The target is a luciferase-like monooxygenase from Saccharopolyspora shandongensis; the sequence shown may be only one domain of it.

Target sequence: MPRKPVKTALYAPPIGRDVNAWREQLRRLDDSGLTAVSVSDHFLVGRQDPIAALAAIATSTRRLRVMALVLCNDYRHPVITHHAAATIDVLSGGRLDLGLGAGYLAAEYAAAGLPYDEPGQRVDRLAESVEVIKALFTDQPVHHEARPTR

Starting binder, a nanobody, with residues numbered sequentially along the chain: QVQLVESGGGLVQAGDSLRVSCAGSGFTFRIIEMGWFRQAPGKEREFVASIFVSGSTNYADSVRGRFTISRDNAESMMYLQMNSLKPEDTAVYYCAAESARNVIFSLRNLFGYWGQGTQVTVSS

Computed backbone of the complex, before any changes:
């Protein structure tokens, strides 16, 4: 069953000084017929942590899908990514879409003290992380069917 | 554009074997996972098997031991060898893939690209 195209997703409004106004804006989007709002994962160019933002959006909305579009795979161990994603999935009542990418901003890798490996190596690491995260979701008791692999 | 094309479906007798294939084309980035799903009339689409670029495989309990998934990464091909077929295996079989550009999960949306499906009919 194919999913709706991402063309109905918007980047979430950034969290501003007036958090109540921000939540009200999210409620209006939630009632608008929009499918999803999304958050990106950049700490040099973006000012908000995507995990915290996704959690706040999930608890401020009731219908919108909340999407990481996308987390940089190299910024977190896949077990940590799964832990955060599983928590947001609960907070949202099953509305999380978790996007992961291989990463591309060399300046952010340098700032975080991470090696900026060749593109093929970063893609291989993404594939391994995807396998781990999918296995962990099948072993989680919340909203998952358990699988034998881990 | 990205395209997945299934082939090899058909009508067989219970107990027979059948091999279905999926050809991928138009992918700019490496395909990190491919899988097979199936949908019988009046039922929801269900997972059958998947294979990662690493060669690691997963199978639904209903097909484990009878079906074998494989892939040729260089040719962007995936195969499903279906042995000891039963009437309950009758379904449209769909190829699915996820590329390395970005991977989006939900508990209900595991793959970004899908084929049109190939019919497998198993008669008694």
């Amino acid at each position: 069953m194919p999913r709706k195209p991402v063309k109905t997703a918007l980047y979430a409004p950034p969290i501003g000084r007036d958090v109540n106004a921000w939540r009200e804006q999210l409620r209006r989007l939630d009632d608008s017929g929009l499918t999803a709002v999304s958050v990106s994962d950049h700490f040099l160019v973006g000012r908000q942590d995507p995990i915290a933002a996704l959690a706040a959006i999930a608890t401020s909305t009731r219908r919108l899908r909340v999407m990481a579009l996308v987390l940089c795979n190299d910024y977190r161990h896949p077990v940590i990514t799964h832990h955060a994603a599983a928590t947001i999935d609960v907070l949202s009542g099953g509305r999380l879409d978790l996007g992961l990418g291989a990463g591309y901003l060399a300046a952010e890798y340098a700032a975080a003290g991470l090696p900026y490996d060749e593109p093929g190596q970063r893609v291989d690491r993404l594939a391994e992380s995807v396998e781990v995260i999918k296995a962990l979701f099948t072993d989680q008791p919340v909203h998952h069917e358990a699988r034998p692999t881990r | 554009q990205v395209q997945l094309v299934e082939s090899g479906g058909g009508l067989v007798q219970a107990g027979d074997s059948l091999r279905v294939s999926c050809a991928g084309s138009g992918f700019t980035f490496r395909i990190i996972e491919m899988g097979w799903f199936r949908q019988a009339p009046g039922k929801e689409r269900e997972f059958v098997a998947s294979i990662f670029v690493s060669g690691s495989t997963n199978y639904a309990d209903s097909v484990r031991g009878r079906f074998t998934i494989s892939r040729d990464n260089a040719e962007s091909m995936m195969y499903l060898q279906m042995n000891s077929l039963k009437p309950e295996d009758t379904a449209v079989y769909y190829c699915a893939a996820e590329s390395a550009r970005n991977v989006i999960f939900s508990l209900r949306n595991l793959f970004g690209y899908w084929g049109q499906g190939t019919q497998v009919t198993v008669s008694s």

Every structure and every outcome below was computed, by comparing a prediction model's view of the interface before and after each change; nothing was measured.

The first candidate carried two swaps, R30H in CDR1 and N109S in CDR3. All told, the R30H and N109S variant was predicted to bind the target more weakly, so the starting design stayed in place. Binder Arg30 had formed a salt bridge with target Asp124 and lain against target Val123, both on a helix. His30 was not placed with confidence, so no replacement contact could be read. Histidine is shorter and mostly uncharged at neutral pH, which probably made it a poorer partner for an aspartate. Asn109 had no lasting contact to lose, and Ser109 was not placed reliably either. Because the swaps came together, the loss could not be pinned on position 30 alone.

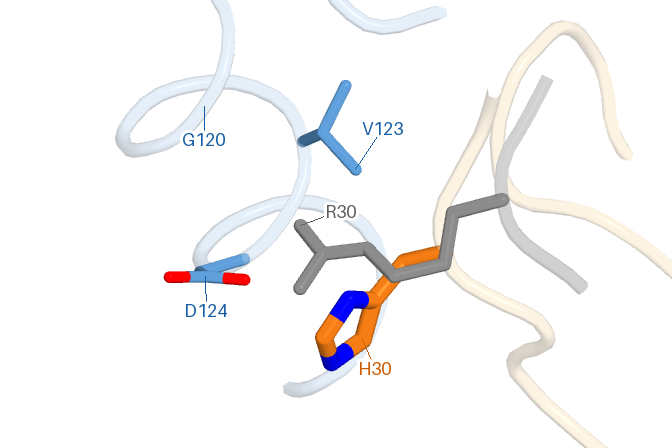
R30H in close-up, with the old side chain in gray, the new one in orange and target residues Gly120, Val123 and Asp124 in blue. In every panel, a dashed line is a polar contact in that particular model; some don't hold up in repeat predictions, and the text doesn't count them.

The next candidate made one swap in CDR3, L107P. If the binder is given L107P, it will likely bind the target much better, and Pro107 was carried forward. Leu107 had rested on target Phe137; Pro107 kept that contact and added one with target Asp89. Nearby, binder Arg108 gained a salt bridge with Asp89, Val103 settled against target Leu100, and Leu110 reached target Lys134. The loop gave up some contacts in exchange: Ala100 with Val123, Asn102 with Val70 and Ser106 with Asp97. A likely reason is proline's rigidity, which may have held the loop in a shape that favored the new set of contacts.

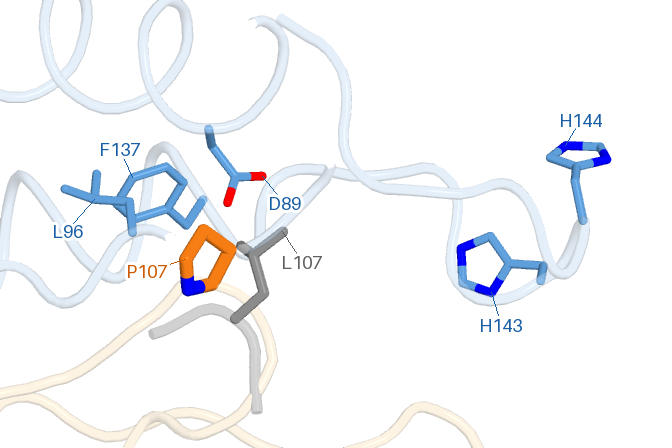
L107P in close-up, with target residues Asp89, Leu96, Phe137, His143 and His144.

Two swaps followed on that design, R30N in CDR1 and V103N in CDR3. Measured against the best design so far, the R30N and V103N candidate was predicted to be far worse, and it was dropped. Arg30 had again paired with target Asp124 and touched Val123. Val103 had shared a backbone-to-backbone hydrogen bond with target Leu100, on a strand, while its side chain lay against the same leucine. Neither asparagine was placed with confidence. Asparagine has no charge to offer Asp124 and is a polar substitute for valine beside a leucine, so both swaps plausibly hurt, though their shares could not be separated.

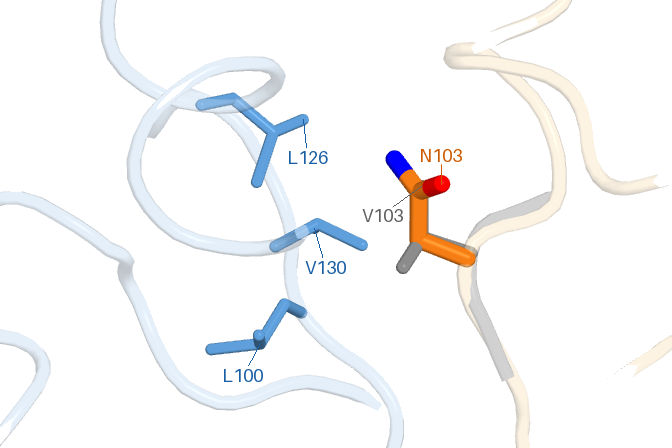
V103N in close-up, with target residues Leu100, Leu126 and Val130.

The fourth candidate changed two CDR3 neighbors, F105M and P107L, the second restoring the starting residue. The predicted effect of F105M with P107L on target engagement was a large reduction relative to the best design so far, which therefore stood. The contacts at the two positions gave little warning. Met105 kept the backbone pairing with target Leu98 and still touched Leu98, Ile133 and Lys134, gaining Leu100 and Val130 but losing Phe137. Leu107 still met Asp89 and Phe137. Elsewhere, Arg30 came away from Val123, Val103 from Leu100 and Ile104 from Gly99, while Asn102 regained Val70. Losing the aromatic ring at 105 may have mattered, but the return to leucine at 107 could have contributed as much.

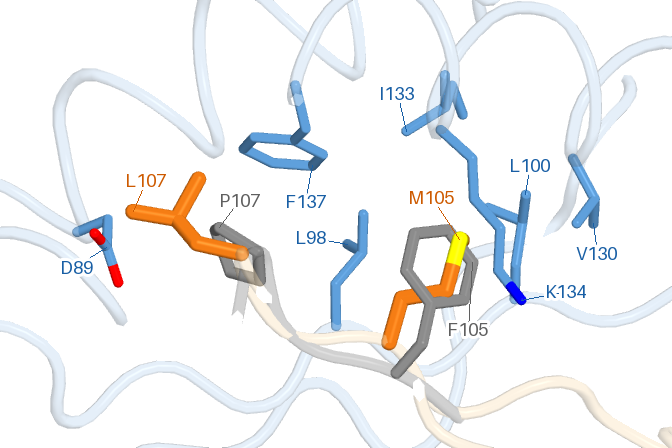
F105M and P107L in close-up, with target residues Asp89, Leu98, Leu100, Val130, Ile133, Lys134 and Phe137.

Position 107 was then tested alone, with P107Y. All told, the P107Y variant was predicted to bind the target more weakly, and proline was kept. Pro107 had sat against target Asp89 and Phe137. Tyr107 lost both and only grazed Arg65 and Gly94. The same three contacts elsewhere disappeared as in the previous candidate: Arg30 with Val123, Val103 with Leu100 and Ile104 with Gly99. Tyrosine is much bulkier than proline and lacks its rigidity, so it probably could not occupy the same place.

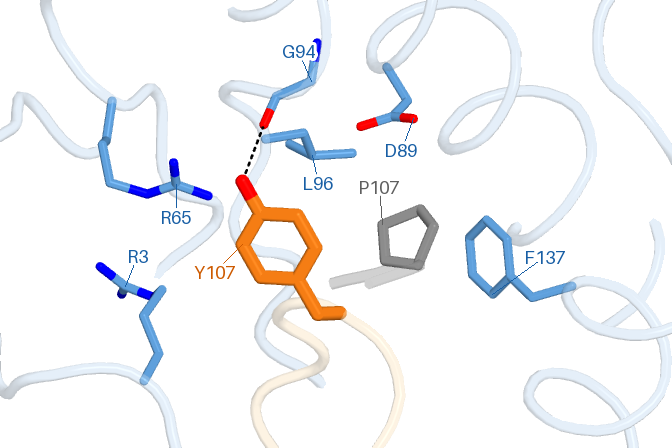
P107Y in close-up, with target residues Arg3, Arg65, Asp89, Gly94, Leu96 and Phe137.

The sixth candidate combined F29G in CDR1 with S56R in CDR2. If the binder is given F29G and S56R, it will likely bind the target better, and both were carried forward. Ser56 had made a hydrogen bond to target Glu131, on a helix. Arg56 replaced it with a salt bridge and also lay along the same residue. Opposite charges offer a sensible reason for the gain. Position 29 had no lasting target contact before or after, so the contacts say nothing about what Gly29 did, and its share remained open. Val103 also picked up target Leu126, while Phe52 let go of Val130.

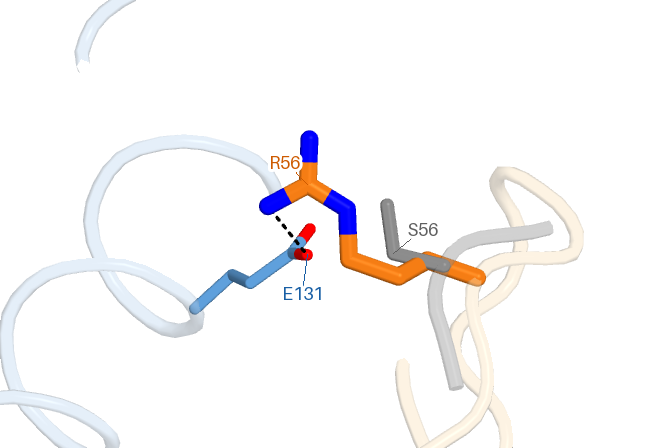
S56R in close-up, with target residue Glu131.

Next came a single swap in CDR3, V103Y. Set beside the best design so far, the V103Y candidate was predicted to be far worse, and Val103 stayed. Tyr103 kept the backbone pairing with target Leu100 and still touched Leu126 and Val130, but its side chain no longer rested on Leu100. The whole pose shifted. Binder Ile32 lost both its target partners, Ala127 and Val130, and Arg45 lost Pro2. New contacts from Phe52 to Lys134, Ser54 to Glu131 and Pro107 to Leu96 did not make up for this in the prediction. Tyrosine was probably too large for a spot that valine filled.

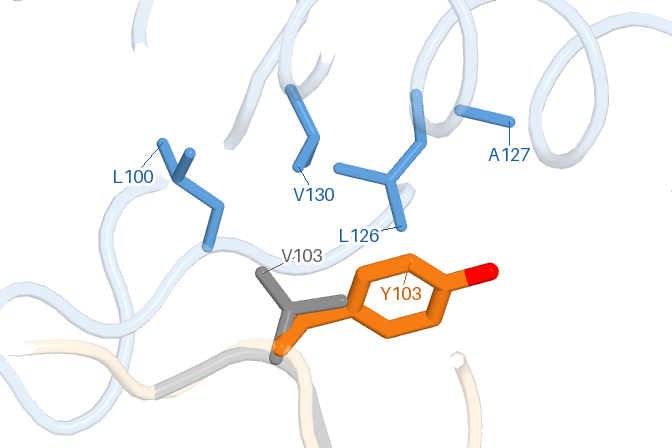
V103Y in close-up, with target residues Leu100, Leu126, Ala127 and Val130.

The eighth candidate paired R56H in CDR2 with S106A in CDR3. The predicted effect of R56H with S106A on target engagement was a reduction relative to the best design so far, so neither was kept. His56 made more hydrogen bonds than might be expected, to target Glu131, to His144 and to the backbone of His143, and it lay against His144. What it gave up was the salt bridge to Glu131, and the weaker charge of histidine is a plausible reason for the loss. Ala106 grazed Arg65, Leu96 and Asp97 just as Ser106 had. Arg45 also lost Met1, and Phe105 lost Leu100. The two swaps were not tested apart.

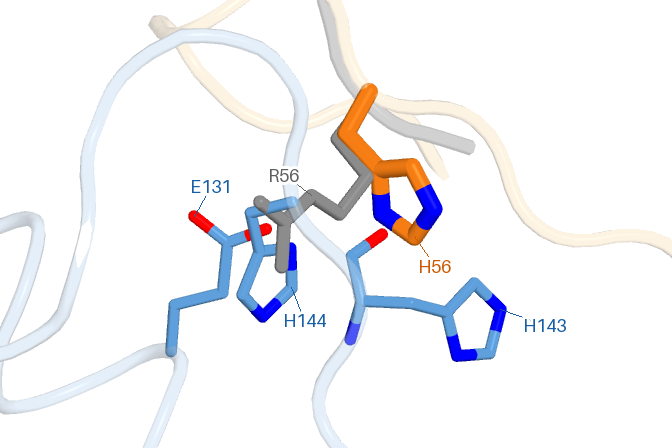
R56H in close-up, with target residues Glu131, His143 and His144.

Position 56 changed again in the following candidate, with R56S returning the starting serine and F111I altering the end of CDR3. All told, the R56S and F111I variant was predicted to bind the target much more weakly, and Arg56 and Phe111 remained. Ser56 recovered its hydrogen bond to target Glu131 but not the salt bridge, consistent with a positive charge being useful there. Phe111 had only skimmed Lys134, and Ile111 skimmed Lys134 and Arg3. Phe52 regained Val130, Ser54 bonded to Glu131 and Pro107 touched Leu96, so the contacts do not explain why the predicted drop was so large. Nor could it be divided between the two swaps.

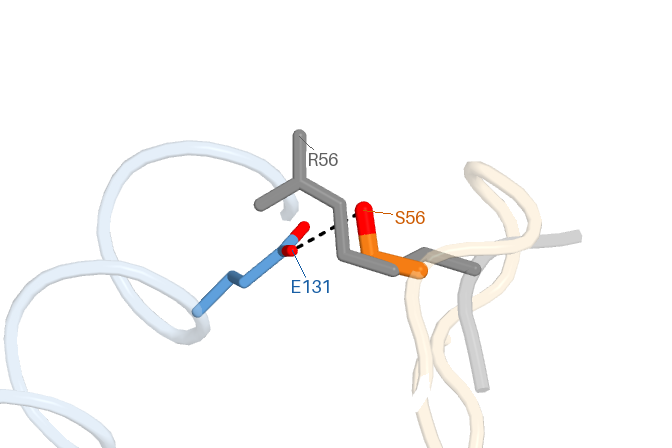
R56S in close-up, with target residue Glu131.

A single swap near the start of CDR3, A100Y, was tried next. If the binder is given A100Y, it will likely bind the target worse, and alanine was retained. Ala100 had only brushed target Val123 and Leu126. Tyr100 made a firmer contact with Val123, yet the pose shifted around it: Arg45 lost both Met1 and Pro2, and Val103 lost Leu126. The likeliest reading is that the added bulk gained a local contact at the cost of the wider fit.

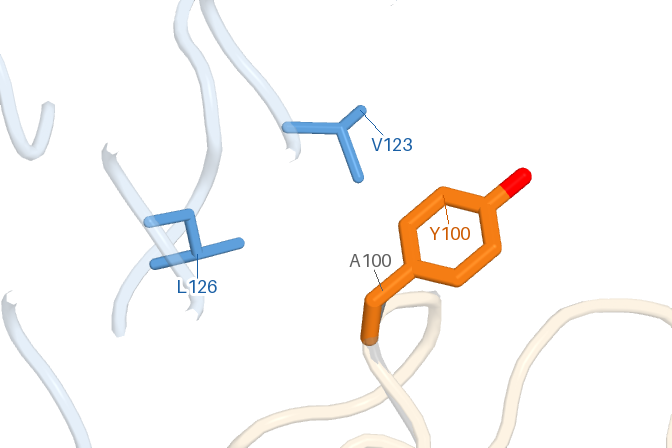
A100Y in close-up, with target residues Val123 and Leu126.

The next candidate changed only the later part of CDR3, with L110N. Compared with the best design so far, the L110N candidate was predicted to be far worse, and Leu110 stayed. Asn110 kept everything listed for leucine: the hydrogen bond from its own backbone to target Lys134, and the packing against that lysine. The losses were elsewhere. Binder Glu98 lost its salt bridge with Lys134, and Val103 lost Leu100 and Leu126. Swapping a greasy side chain for a polar one may have unsettled the loop, but the contacts at position 110 do not show how.

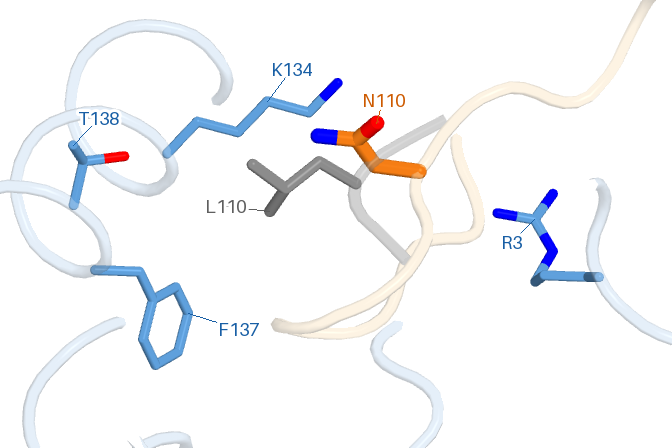
L110N in close-up, with target residues Arg3, Lys134, Phe137 and Thr138.

Two larger aromatic side chains then entered CDR3 together, F105W and L110F. The predicted effect of F105W with L110F on target engagement was a large reduction relative to the best design so far, and both were discarded. Trp105 kept the backbone pairing with target Leu98 and still touched Leu98, Ile133, Lys134 and Phe137, but lost Leu100. Phe110 matched the contacts of Leu110. Val103 also came away from Leu100, while Ser54 gained a hydrogen bond to Glu131. Extra size was probably poorly tolerated at one or both positions, and the pair does not say which.

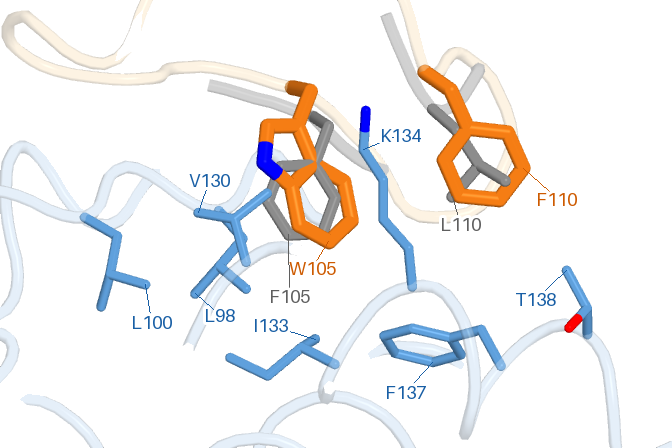
F105W and L110F in close-up, with target residues Leu98, Leu100, Val130, Ile133, Lys134, Phe137 and Thr138.

Position 103 was revisited alone, with V103E. All told, the V103E variant was predicted to bind the target more weakly, and valine was kept once more. Glu103 held the backbone pairing with target Leu100 and still touched Leu126, but lost the side-chain contacts with Leu100 and Val130. The pose moved too: Ile32 left Ala127 and Val130, and Glu33 lost its salt bridge with Lys134. New contacts from Phe47 to Thr138, Phe52 to Lys134 and Ser54 to Glu131 did not compensate. A charged side chain is a poor match for a patch of leucines and valine, which probably accounts for much of the loss.

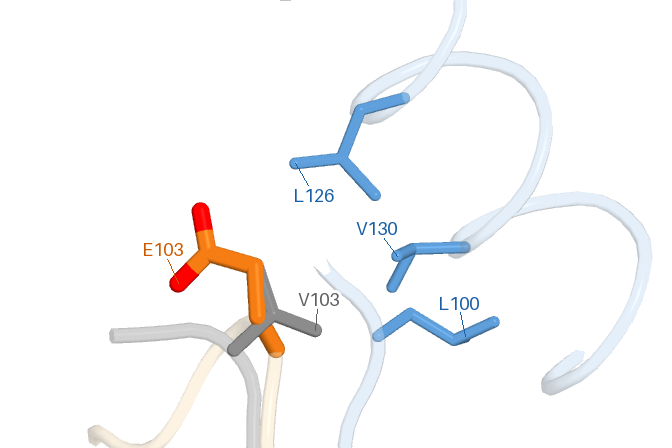
V103E in close-up, with target residues Leu100, Leu126 and Val130.

A conservative swap in CDR1 came next, I32M. If the binder is given I32M, it will likely bind the target much worse, and Ile32 was retained. Met32 kept the contacts with target Ala127 and Val130 and even added Leu126, so its own contacts do not explain the result. Farther off, Glu98 lost its salt bridge with Lys134, and Val103 lost Leu100 and Leu126. Methionine is more flexible than isoleucine, which may have made the fit less settled.

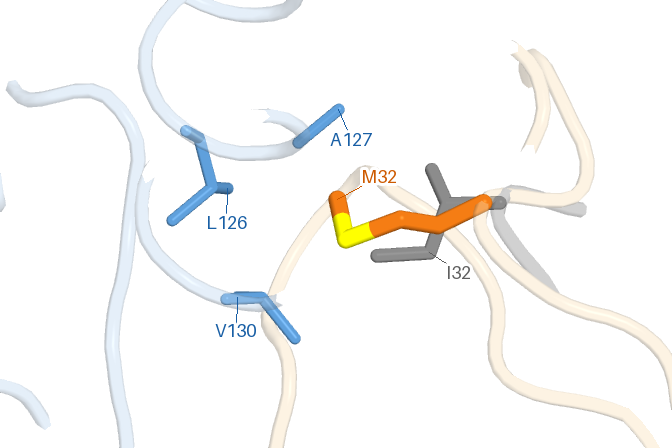
I32M in close-up, with target residues Leu126, Ala127 and Val130.

The following candidate altered CDR1 twice, with R30P and I32Y. Judged against the best design so far, the R30P and I32Y candidate was predicted to be far worse, and CDR1 was left alone. Arg30 had paired with target Asp124, and Ile32 had rested on Ala127 and Val130. Neither replacement was placed with confidence. Proline cannot supply the positive charge that Asp124 had been paired with, which probably contributed, but the part played by Tyr32 could not be separated.

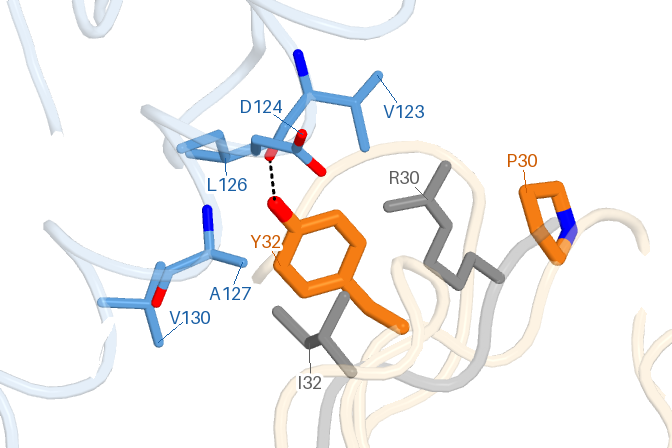
R30P and I32Y in close-up, with target residues Val123, Asp124, Leu126, Ala127 and Val130.

Two adjacent CDR3 residues then became acidic, S106E and P107E. The predicted effect of S106E with P107E on target engagement was a large reduction relative to the best design so far, which stood unchanged. Ser106 had grazed target Arg65, Leu96 and Asp97, and Pro107 had sat against Asp89 and Phe137. Neither glutamate was placed with confidence. Two new negative charges close to Asp89 and Asp97 would be expected to meet repulsion, a plausible reason for the loss.

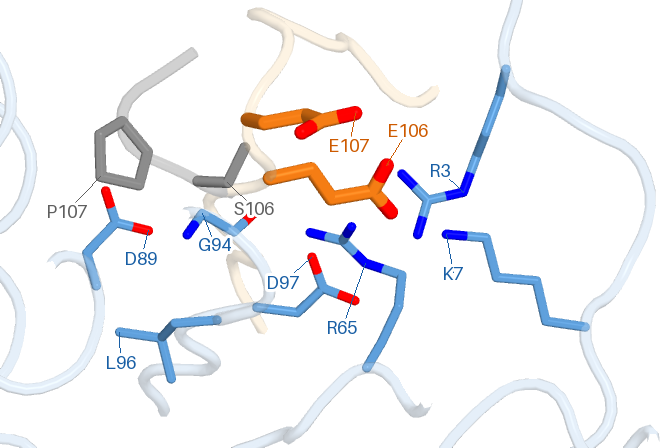
S106E and P107E in close-up, with target residues Arg3, Lys7, Arg65, Asp89, Gly94, Leu96 and Asp97.

Another CDR3 pair followed, R101D and S106N. All told, the R101D and S106N variant was predicted to bind the target more strongly, and both were carried forward. Ser106 had done no more than graze its neighbors, whereas Asn106 made a hydrogen bond to target Asp97. That new polar contact is a reasonable explanation, but not a proven one, because position 101 changed as well and had no lasting target contact before or after. There were small costs: Val103 lost Leu126, and binder Arg108 came close to the like-charged target Arg65.

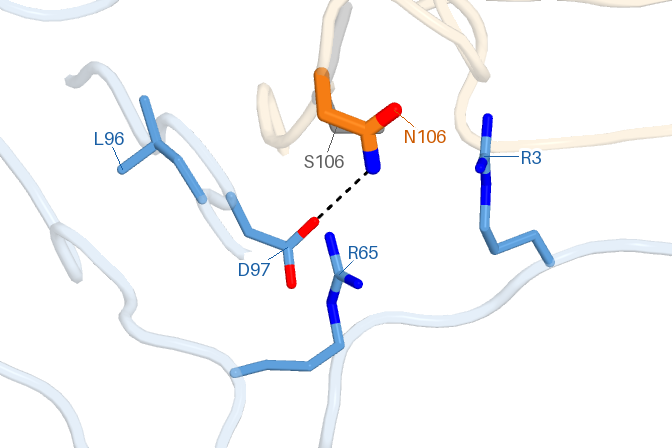
S106N in close-up, with target residues Arg3, Arg65, Leu96 and Asp97.

The last candidate joined P107L with L110T, both in CDR3. If the binder is given P107L and L110T, it will likely bind the target much worse, and neither was adopted. Leu107 again touched target Asp89 and Phe137, as proline had. Thr110 lost both the backbone hydrogen bond to Lys134 and the packing there, and merely skimmed Arg3. The pose shifted, and Arg108 lost its contacts with Gly94, including a hydrogen bond to that residue's backbone. Threonine's smaller, more polar side chain may have weakened the anchor at Lys134, though the leucine at 107 could share the blame.

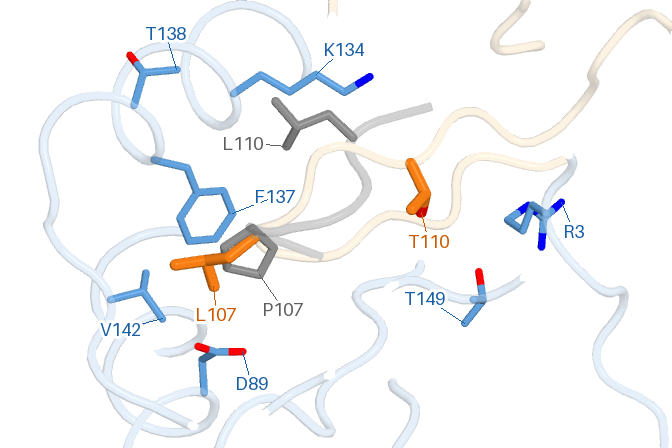
P107L and L110T in close-up, with target residues Arg3, Asp89, Lys134, Phe137, Thr138, Val142 and Thr149.

The best design overall was therefore the one carrying F29G, S56R, R101D, S106N and L107P, predicted to bind far better than the starting nanobody.

Final binder sequence: QVQLVESGGGLVQAGDSLRVSCAGSGFTGRIIEMGWFRQAPGKEREFVASIFVSGRTNYADSVRGRFTISRDNAESMMYLQMNSLKPEDTAVYYCAAESADNVIFNPRNLFGYWGQGTQVTVSS

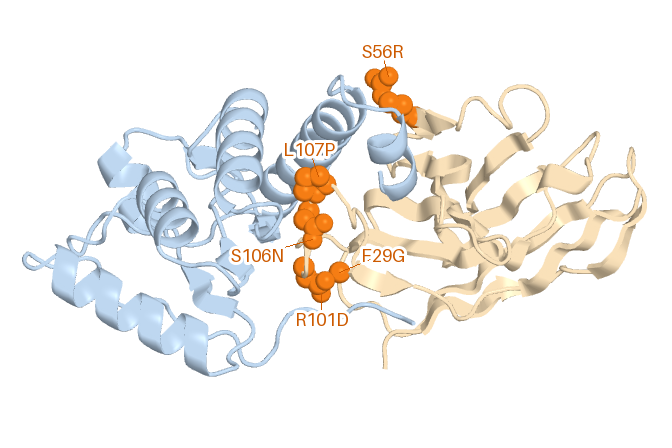
The whole final complex, with the target in pale blue, the binder in pale orange and the side chains that differ from the start as orange spheres.

What the predictions favored was a greasy center with charged partners around it. At the center, position 103 wanted a compact hydrophobic side chain: tyrosine and glutamate each lost ground alone, and asparagine did so in a pair. Phenylalanine was the best residue tried at 105, although methionine and tryptophan were tested only alongside other swaps. Isoleucine at 32 was favored even over methionine, and alanine at 100 over tyrosine. Leucine suited 110; asparagine failed there alone, and phenylalanine and threonine failed in pairs.

Around that center, the target's acidic residues called for positive or neutral polar partners. Arginine at 30 faced Asp124, and every replacement fared worse, though always in company. Arginine at 56 faced Glu131 and looked better than serine or histidine, again without a clean test. Asparagine at 106 probably helped through Asp97. Lys134 was met by binder Glu33 and Glu98, neither of which was varied.

Proline at 107 had the clearest support, since it beat leucine and tyrosine in single swaps. The predictions advised against acidic side chains near Asp89 and Asp97, polar or bulky ones at 103, and judging a swap by its own contacts alone, because several that kept theirs were still predicted to be much weaker.